# Substitutions in a minibinder against an ArsR/SmtB family transcription factor

The surface covered by the binder was a largely helical, nonpolar face formed by the N-terminal region and a later helical stretch of an ArsR/SmtB family transcription factor from Rhodospirillales. All structures and binding effects described here came from computation, with no laboratory measurement behind them.

Target sequence: MNLVAGEVSELMRALANPHRLMLLCQLVEGEKSVGELAEALDLRQPTVSQHLALMRRDDLVRSRREGQVIRYRLGRPEVGRMMGFLYQTFCGPGAAAGPQADEAASDSKSE

Starting binder, 72 residues: QEEEEEEEEEEFAEILLEVARIVDEVALRRAKGLSRRRARRILRRPMYRIKRKYPNYADIIERLFEAILEFL

Here is the predicted structure of the unmutated complex.
């Protein structure tokens, strides 16, 4: 559908930021809270929350309330399929190295 | 080494933004009735252009366009 193609372009723009790329890679694995994402990526929670809010605007992620915690997931099913492909390309080989920008030396070739 | 990796990240971001612009153009035409088969054909020339501009990313660029074609 036409809306799907527009979501593809928004996904590409989102992925052009390393923190958002890493967040989306994490969400391919399953639903996670802001705290879980921040811990997994060694990022501050406000930074994570800001990126998630931006991606929620474009329906790249969705949230649900679980008690006092908000959990995030990939948005539309088409986003999940695209991220599955990109996961093998960017999260698979690169994900073994840890994708945080402030730890660039650890995410080079070896891990 | 570290400097080269940062440049690669910047080039990849540039590729993704360029791809996004192409998708926007095709999506607009899809909304106006362009068939999926024609959209697929139209994407080949931009794909080759980007592959020539960033030859070290040719395989990744092909995979991106294949994924995009799934959604067009």
């Amino acid at each position: 559908m036409n809306l799907v193609a527009g979501e593809v372009s928004e996904l590409m723009r989102a992925l052009a930021n390393p923190h958002r790329l890493m967040l989306l890679c994490q969400l391919v694995e399953g639903e996670k809270s802001v705290g879980e994402l921040a811990e997994a990526l060694d990022l501050r929670q406000p930074t994570v929350s800001q990126h998630l809010a931006l991606m929620r605007r474009d329906d790249l992620v969705r949230s649900r309330r679980e008690g006092q915690v908000i959990r995030y997931r990939l948005g539309r099913p088409e986003v999940g399929r695209m991220m599955g492909f990109l996961y093998q390309t960017f999260c698979g080989p690169g994900a073994a190295a840890g994708p945080q920008a402030d730890e660039a030396a650890s995410d080079s070739k070896s891990e | 080494q570290e400097e080269e990796e940062e440049e690669e990240e910047e080039e990849f971001a540039e590729i993704l933004l360029e791809v996004a612009r192409i998708v926007d153009e095709v999506a607009l035409r899809r909304a106006k009735g362009l068939s999926r088969r024609r959209a697929r054909r139209i994407l080949r020339r931009p794909m080759y252009r980007i592959k020539r501009k960033y030859p070290n990313y040719a395989d990744i660029i092909e995979r991106l366009f294949e994924a995009i074609l799934e959604f067009l």

Each candidate was made from the best design so far, called the template, and compared with it. Substitutions always refer to the binder.

## The binder's first and third helices

The starting binder could not be placed reliably on the target, so L64 had no assignable contacts when L64->A was tried in helix 3. Predicted binding was reduced. The placement stayed uncertain, leaving no structural explanation.

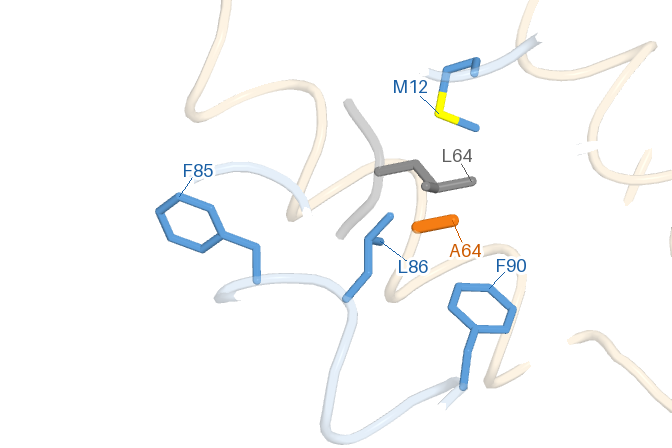
L64->A near target M12, F85, L86 and F90, with the old side chain gray, the new one orange and target residues blue. Throughout, dashed lines are the polar contacts of just the one model drawn; some don't hold up in repeat predictions, and the text doesn't count them.

E2->P/F12->V changed two helix 1 residues, also without known contacts. This candidate was a better predicted binder and became the template. It adopted a defined position, with V12 against target F90 and P2 making no lasting contact. The effects of the two substitutions could not be separated.

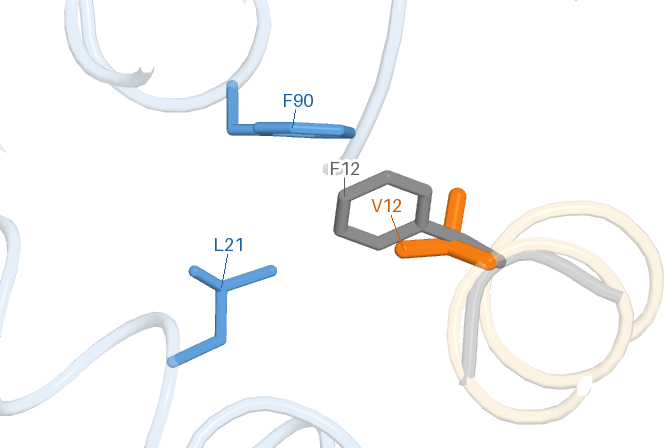
F12->V with target L21 and F90, the old binder superimposed on the new pose.

## Contacts around target A16 and F85

In A13->S/F71->M, the alanine had touched target A16, and the phenylalanine had lain against target R81, M82 and F85. The pair was inferior by the score, and the binding mode became uncertain.

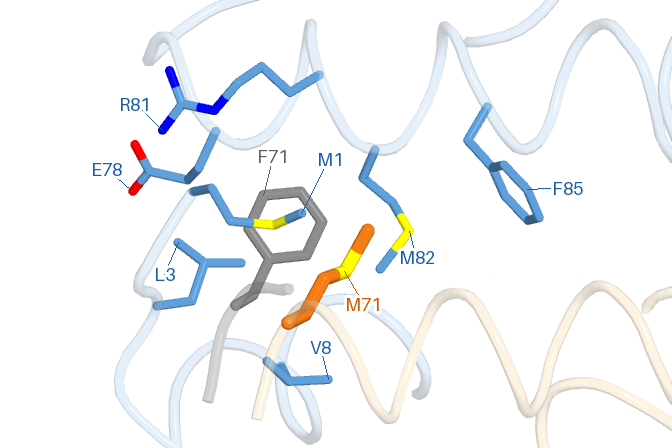
F71->M among target M1, L3, V8, E78, R81, M82 and F85.

A13->S was then tested alone, at the same contact with target A16. Predicted binding was essentially unchanged, and the template was retained. Serine kept the contact and added a hydrogen bond to that residue's backbone, to no evident benefit. This implicated F71->M in the preceding loss.

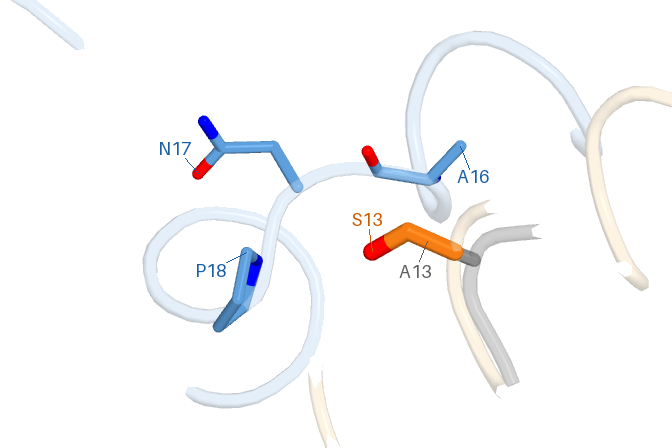
A13->S beside target A16, N17 and P18.

F71->W enlarged the ring that met target R81, M82 and F85. The result was a poorer predicted binder with no dependable placement. On this template, the site seemed to suit phenylalanine better than either a bulkier ring or a flexible chain.

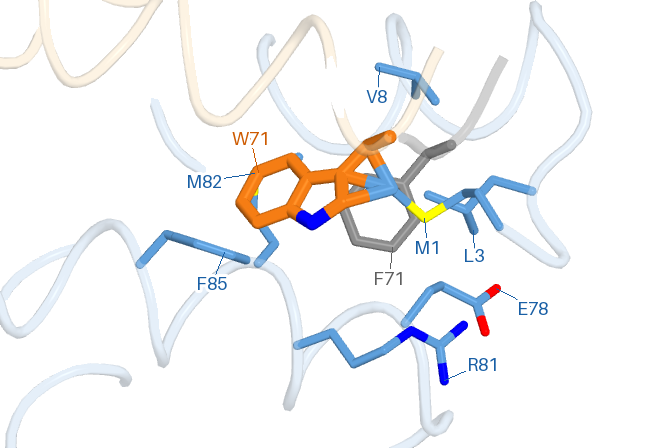
F71->W with target M1, L3, V8, E78, R81, M82 and F85.

L16->M/L17->I/A67->G altered three contacts: binder L16 with target M12, L15 and A16, binder L17 with target R13 and A16, and binder A67 with target F85. Predicted binding was reduced, and the pose was no longer defined. Glycine tends to destabilize helices, although its share of the loss was not isolated.

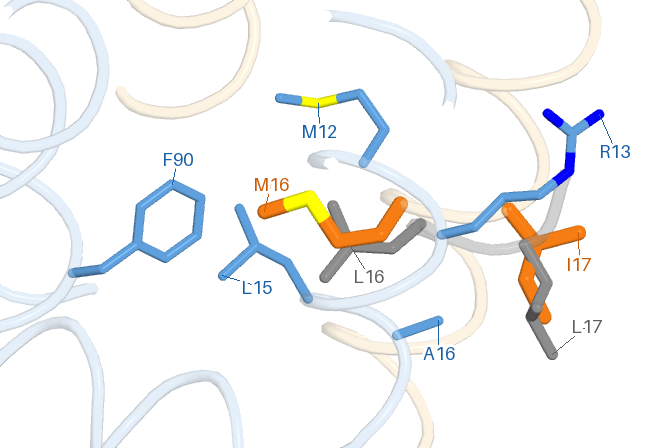
L16->M/L17->I facing target M12, R13, L15, A16 and F90.

I68->L replaced a residue touching target V8 with its isomer. By the score it was inferior, and the model could not settle on a binding mode. Side-chain shape may have mattered, but the single original contact did little to explain the effect.

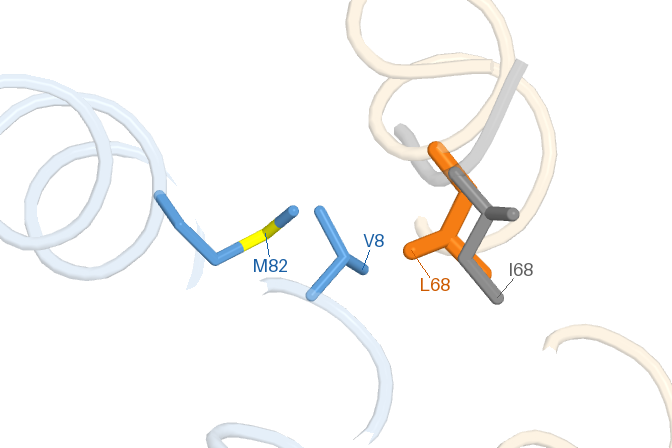
I68->L next to target V8 and M82.

L16->A/L17->E/D59->G/F71->M changed both leucines facing target A16, the phenylalanine beside target R81, M82 and F85, and an aspartate with no stable contact. It was a poorer predicted binder and could not be positioned reliably. Several nonpolar contacts had been disturbed at once, so no single cause could be assigned.

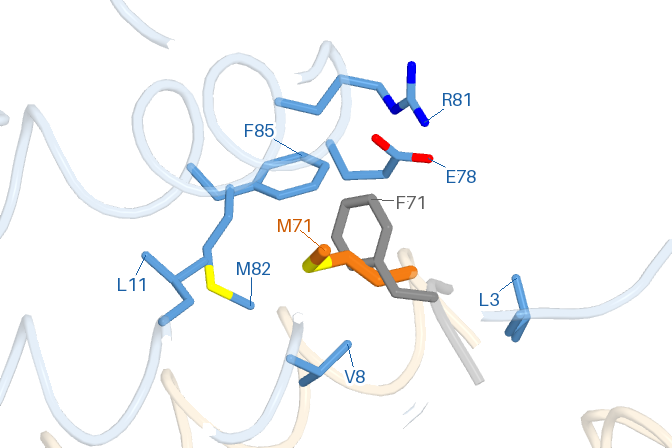
F71->M surrounded by target L3, V8, L11, E78, R81, M82 and F85.

In E8->Y/L16->W/I68->L/L72->A, binder E8 had lacked a regular partner, while L16 had touched target M12, L15 and A16, I68 target V8, and L72 target A5. Predicted binding fell, and the pose became uncertain. I68->L had been unfavorable alone and may have sufficed.

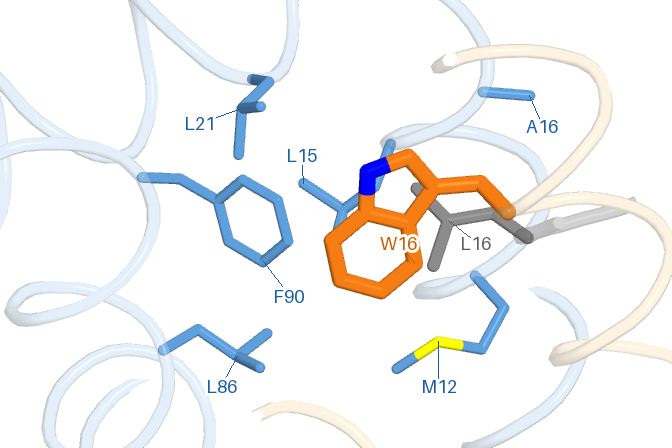
L16->W near target M12, L15, A16, L21, L86 and F90.

L17->I/A67->R changed the leucine against target R13 and A16 and the alanine against target F85. This candidate was inferior by the score and lacked a trustworthy placement. A long cationic side chain near target R81 might have been unfavorable, but L17->I could also have been responsible.

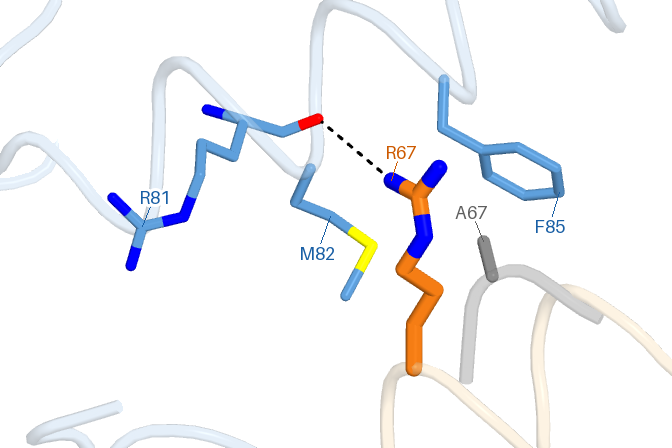
A67->R beside target R81, M82 and F85.

## The target's N-terminal helix and neighboring contacts

V23->L lengthened a helix 1 side chain resting on target V8 and S9. Predicted binding was greatly improved, and the candidate became the template. Leucine kept the same partners, while binder I68 lost its contact with target V8. The longer side chain probably filled this shallow site more fully, and leucine also favors helix formation more than valine does.

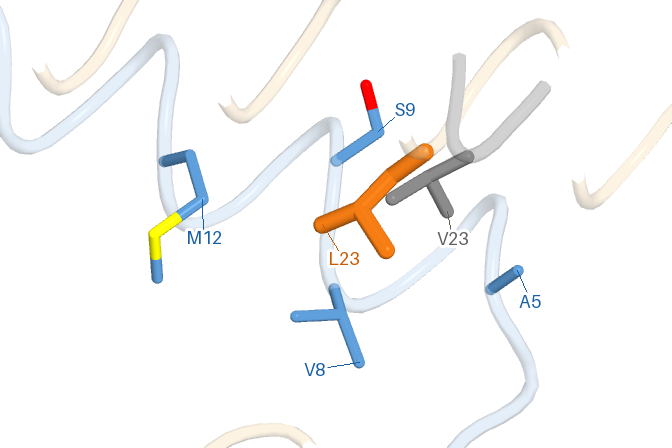
V23->L with target A5, V8, S9 and M12.

I60->T/F71->M came next. Binder I60 had contacted target T89 and F90, while F71 had contacted target R81 and M82 and formed a backbone hydrogen bond with target L3. Predicted binding stayed about level, so the pair was not adopted. T60 only grazed target T89 and A96, but M71 kept the backbone bond and lay among target M1, L3, V8, M82 and F85. Methionine thus appeared tolerable in this setting, perhaps because L23 now steadied the interface.

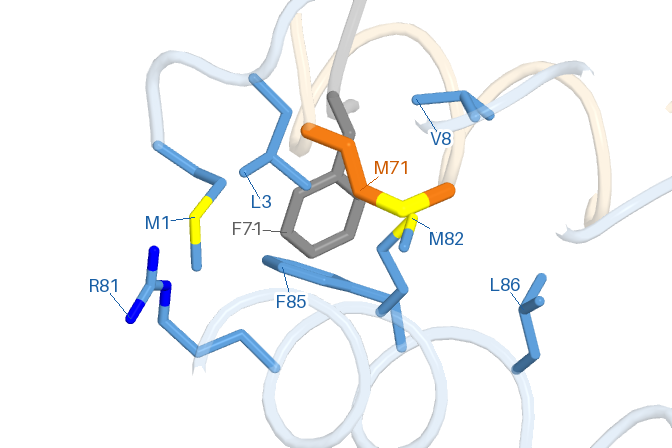
F71->M with target M1, L3, V8, R81, M82, F85 and L86.

In E8->I/E9->L/L16->S/A67->L, binder E8 had brushed target A97, E9 had touched target P18, L16 target M12, L15 and A16, and A67 target F85. The candidate was a poorer predicted binder. I8 had no steady partner, L9 remained on target P18, S16 lost target A16, and L67 added target M82. Elsewhere, binder V12, A20 and Y57 gained contacts, but L17 lost target R13 and A16, and L64 lost target M12. A polar serine on a nonpolar patch was one plausible cause, and crowding by L67 another.

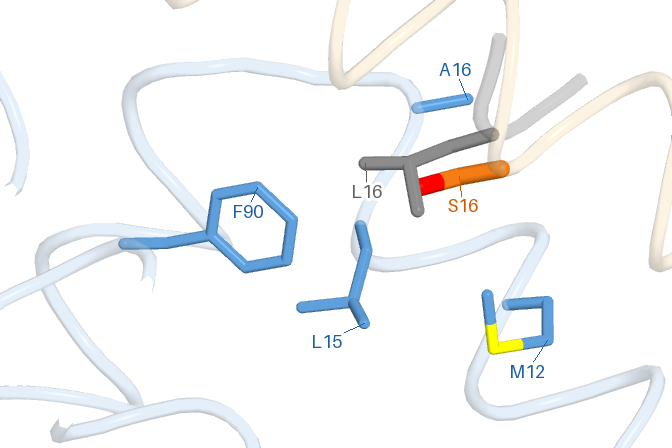
L16->S facing target M12, L15, A16 and F90.

L72->I changed the terminal residue, which lay against target A5. It was superior by the score and was carried forward. Isoleucine kept that contact, and binder E66 gained one with target F85. A small adjustment of helix 3 may have contributed, since the local contacts did not account for the gain.

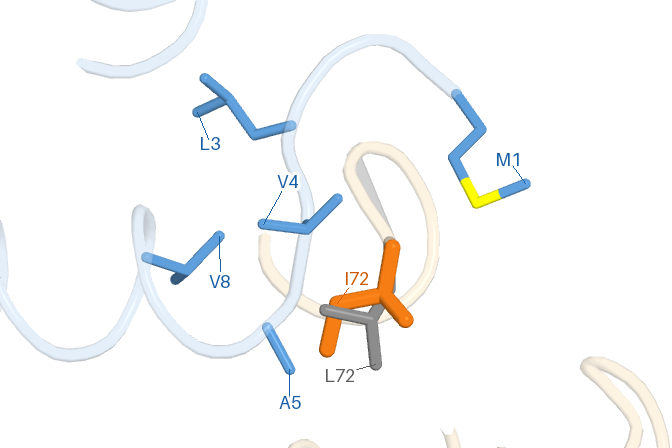
L72->I near target M1, L3, V4, A5 and V8.

## The face around target M12 and F90

V12->F/A20->S/I60->T/L64->I spanned both helices. Binder V12 had touched target F90, A20 target S9 and R13, I60 target T89 and F90, and L64 target M12 and L86. Predicted binding improved, and all four entered the template. F12 reached target L21 as well as F90, S20 added hydrogen bonds with target S9 and R13, T60 retained target T89, and I64 met target F90. Aromatic packing and the new polar contacts could both have helped. The return of F12 also showed that valine was not required for a defined pose.

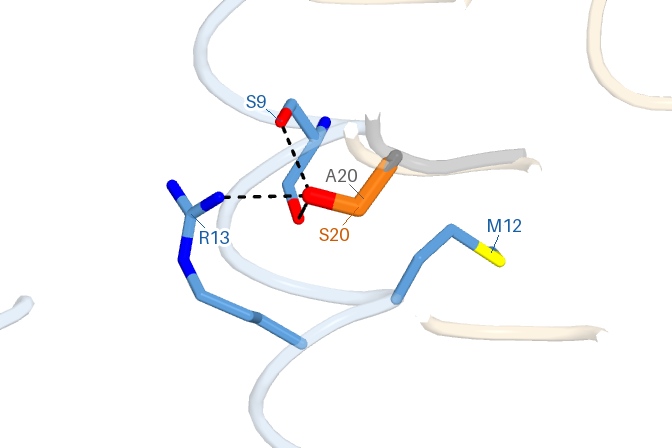
A20->S with target S9, M12 and R13, the old binder superimposed on the new pose.

Q1->S replaced a terminal residue with no persistent target contact. Predicted binding was about the same, and the template stood. Serine likewise found no partner, although binder L16 gained a contact with target F90.

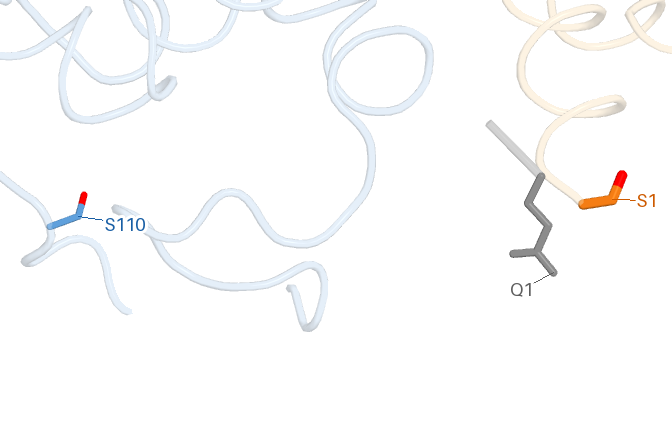
Q1->S with target S110.

In E9->L/L16->A/N56->R, binder E9 had only skimmed target P18 and A96, L16 had touched target M12, L15 and A16, and N56 had lacked a stable partner. The combination was a better predicted binder and became the template. L9 lay against target P18, M22 and F90, binder A16 kept the leucine's partners, and R56 stayed free. The pose shifted: binder F12 gained target L86, and S20 packed against target M12 and R13 but lost a hydrogen bond to the backbone of target S9. Binder L17 lost its packing on target R13 and A16.

A smaller residue at position 16 may have let helix 1 settle while L9 covered a nonpolar patch. Both substitutions had appeared separately in unfavorable candidates, so any benefit probably depended on context.

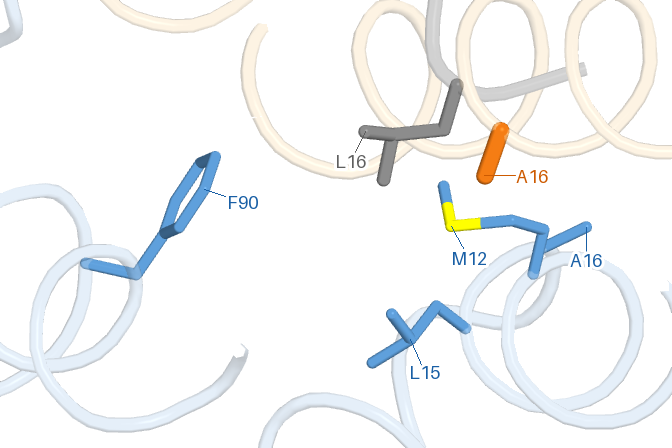
L16->A facing target M12, L15, A16 and F90.

## The rim beside target A16

L17->E placed a charge where leucine now made only glancing contact with target A16. Predicted binding was practically unchanged, and the substitution was not kept. Glutamate made the same marginal contact, suggesting that this position had become peripheral.

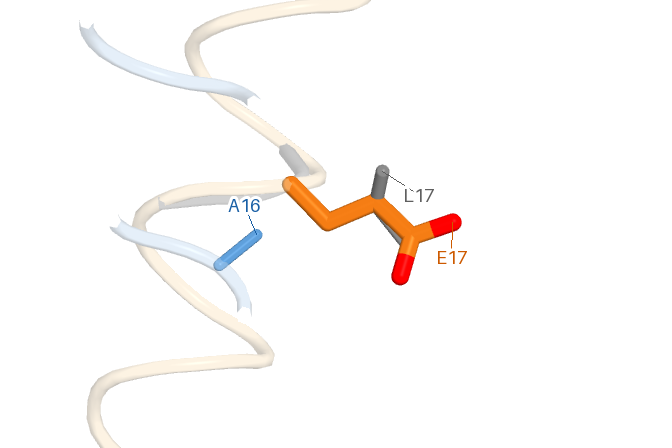
L17->E next to target A16.

Q1->S/A13->S combined the unengaged terminus with the alanine on target A16. The candidate was comparable by the score and was not adopted. S1 remained free and S13 kept the contact, while binder A67 lost target F85. This agreed with the neutral result of each substitution alone.

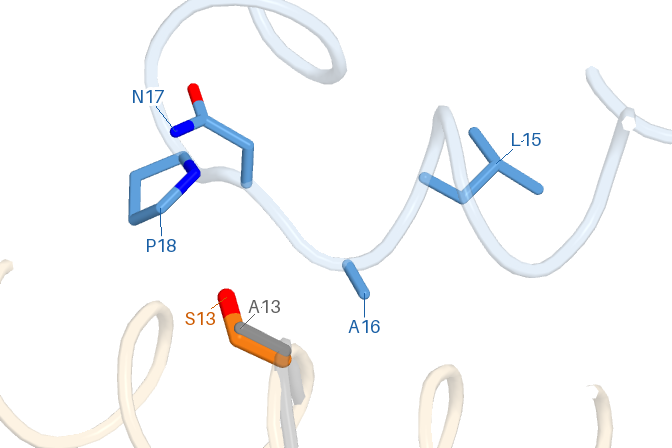
A13->S beside target L15, A16, N17 and P18.

## What the target favors

The best design was the template established by E9->L/L16->A/N56->R. It was a far better predicted binder than the start, and its interface was modelled with confidence.

Final binder: QPEEEEEELEEFAEIALEVSRILDEVALRRAKGLSRRRARRILRRPMYRIKRKYPRYADTIERIFEAILEFI

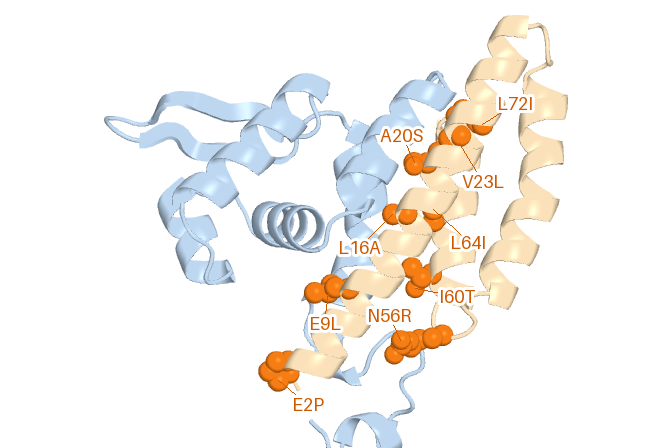
The final complex, with the target pale blue, the binder pale orange and side chains differing from the start as orange spheres.

The predictions favored nonpolar coverage by two binder helices. In helix 1, leucine at position 23, against target V8 and S9, had the strongest support from a single substitution. Binder L9 and F12 covered target P18, L21, M22, L86 and F90, and alanine at position 16 fitted over target M12, L15 and A16, although these were selected only in combinations. Polar partners suited target S9 and R13: binder S20 hydrogen-bonded to S9, and binder D24 hydrogen-bonded to S9 and formed a salt bridge with R13.

In helix 3, the favored arrangement placed I64 against target M12, M82, F85 and L86, and a small alanine at position 67 by target F85. Binder F71 lay among target M1, L3, V8, E78 and R81. Binder E70 formed a salt bridge with target R81, and the backbones of E70 and F71 bonded to target M1 and L3, respectively. Isoleucine was preferred to leucine at position 72.

The predictions argued against alanine at binder position 64, leucine at 68 and tryptophan at 71, each tested alone on an early template. Combinations containing glycine, arginine or leucine at 67, or methionine, tryptophan or serine at 16, also fared poorly. Little was gained from the changes tried at positions 1, 13 and 17.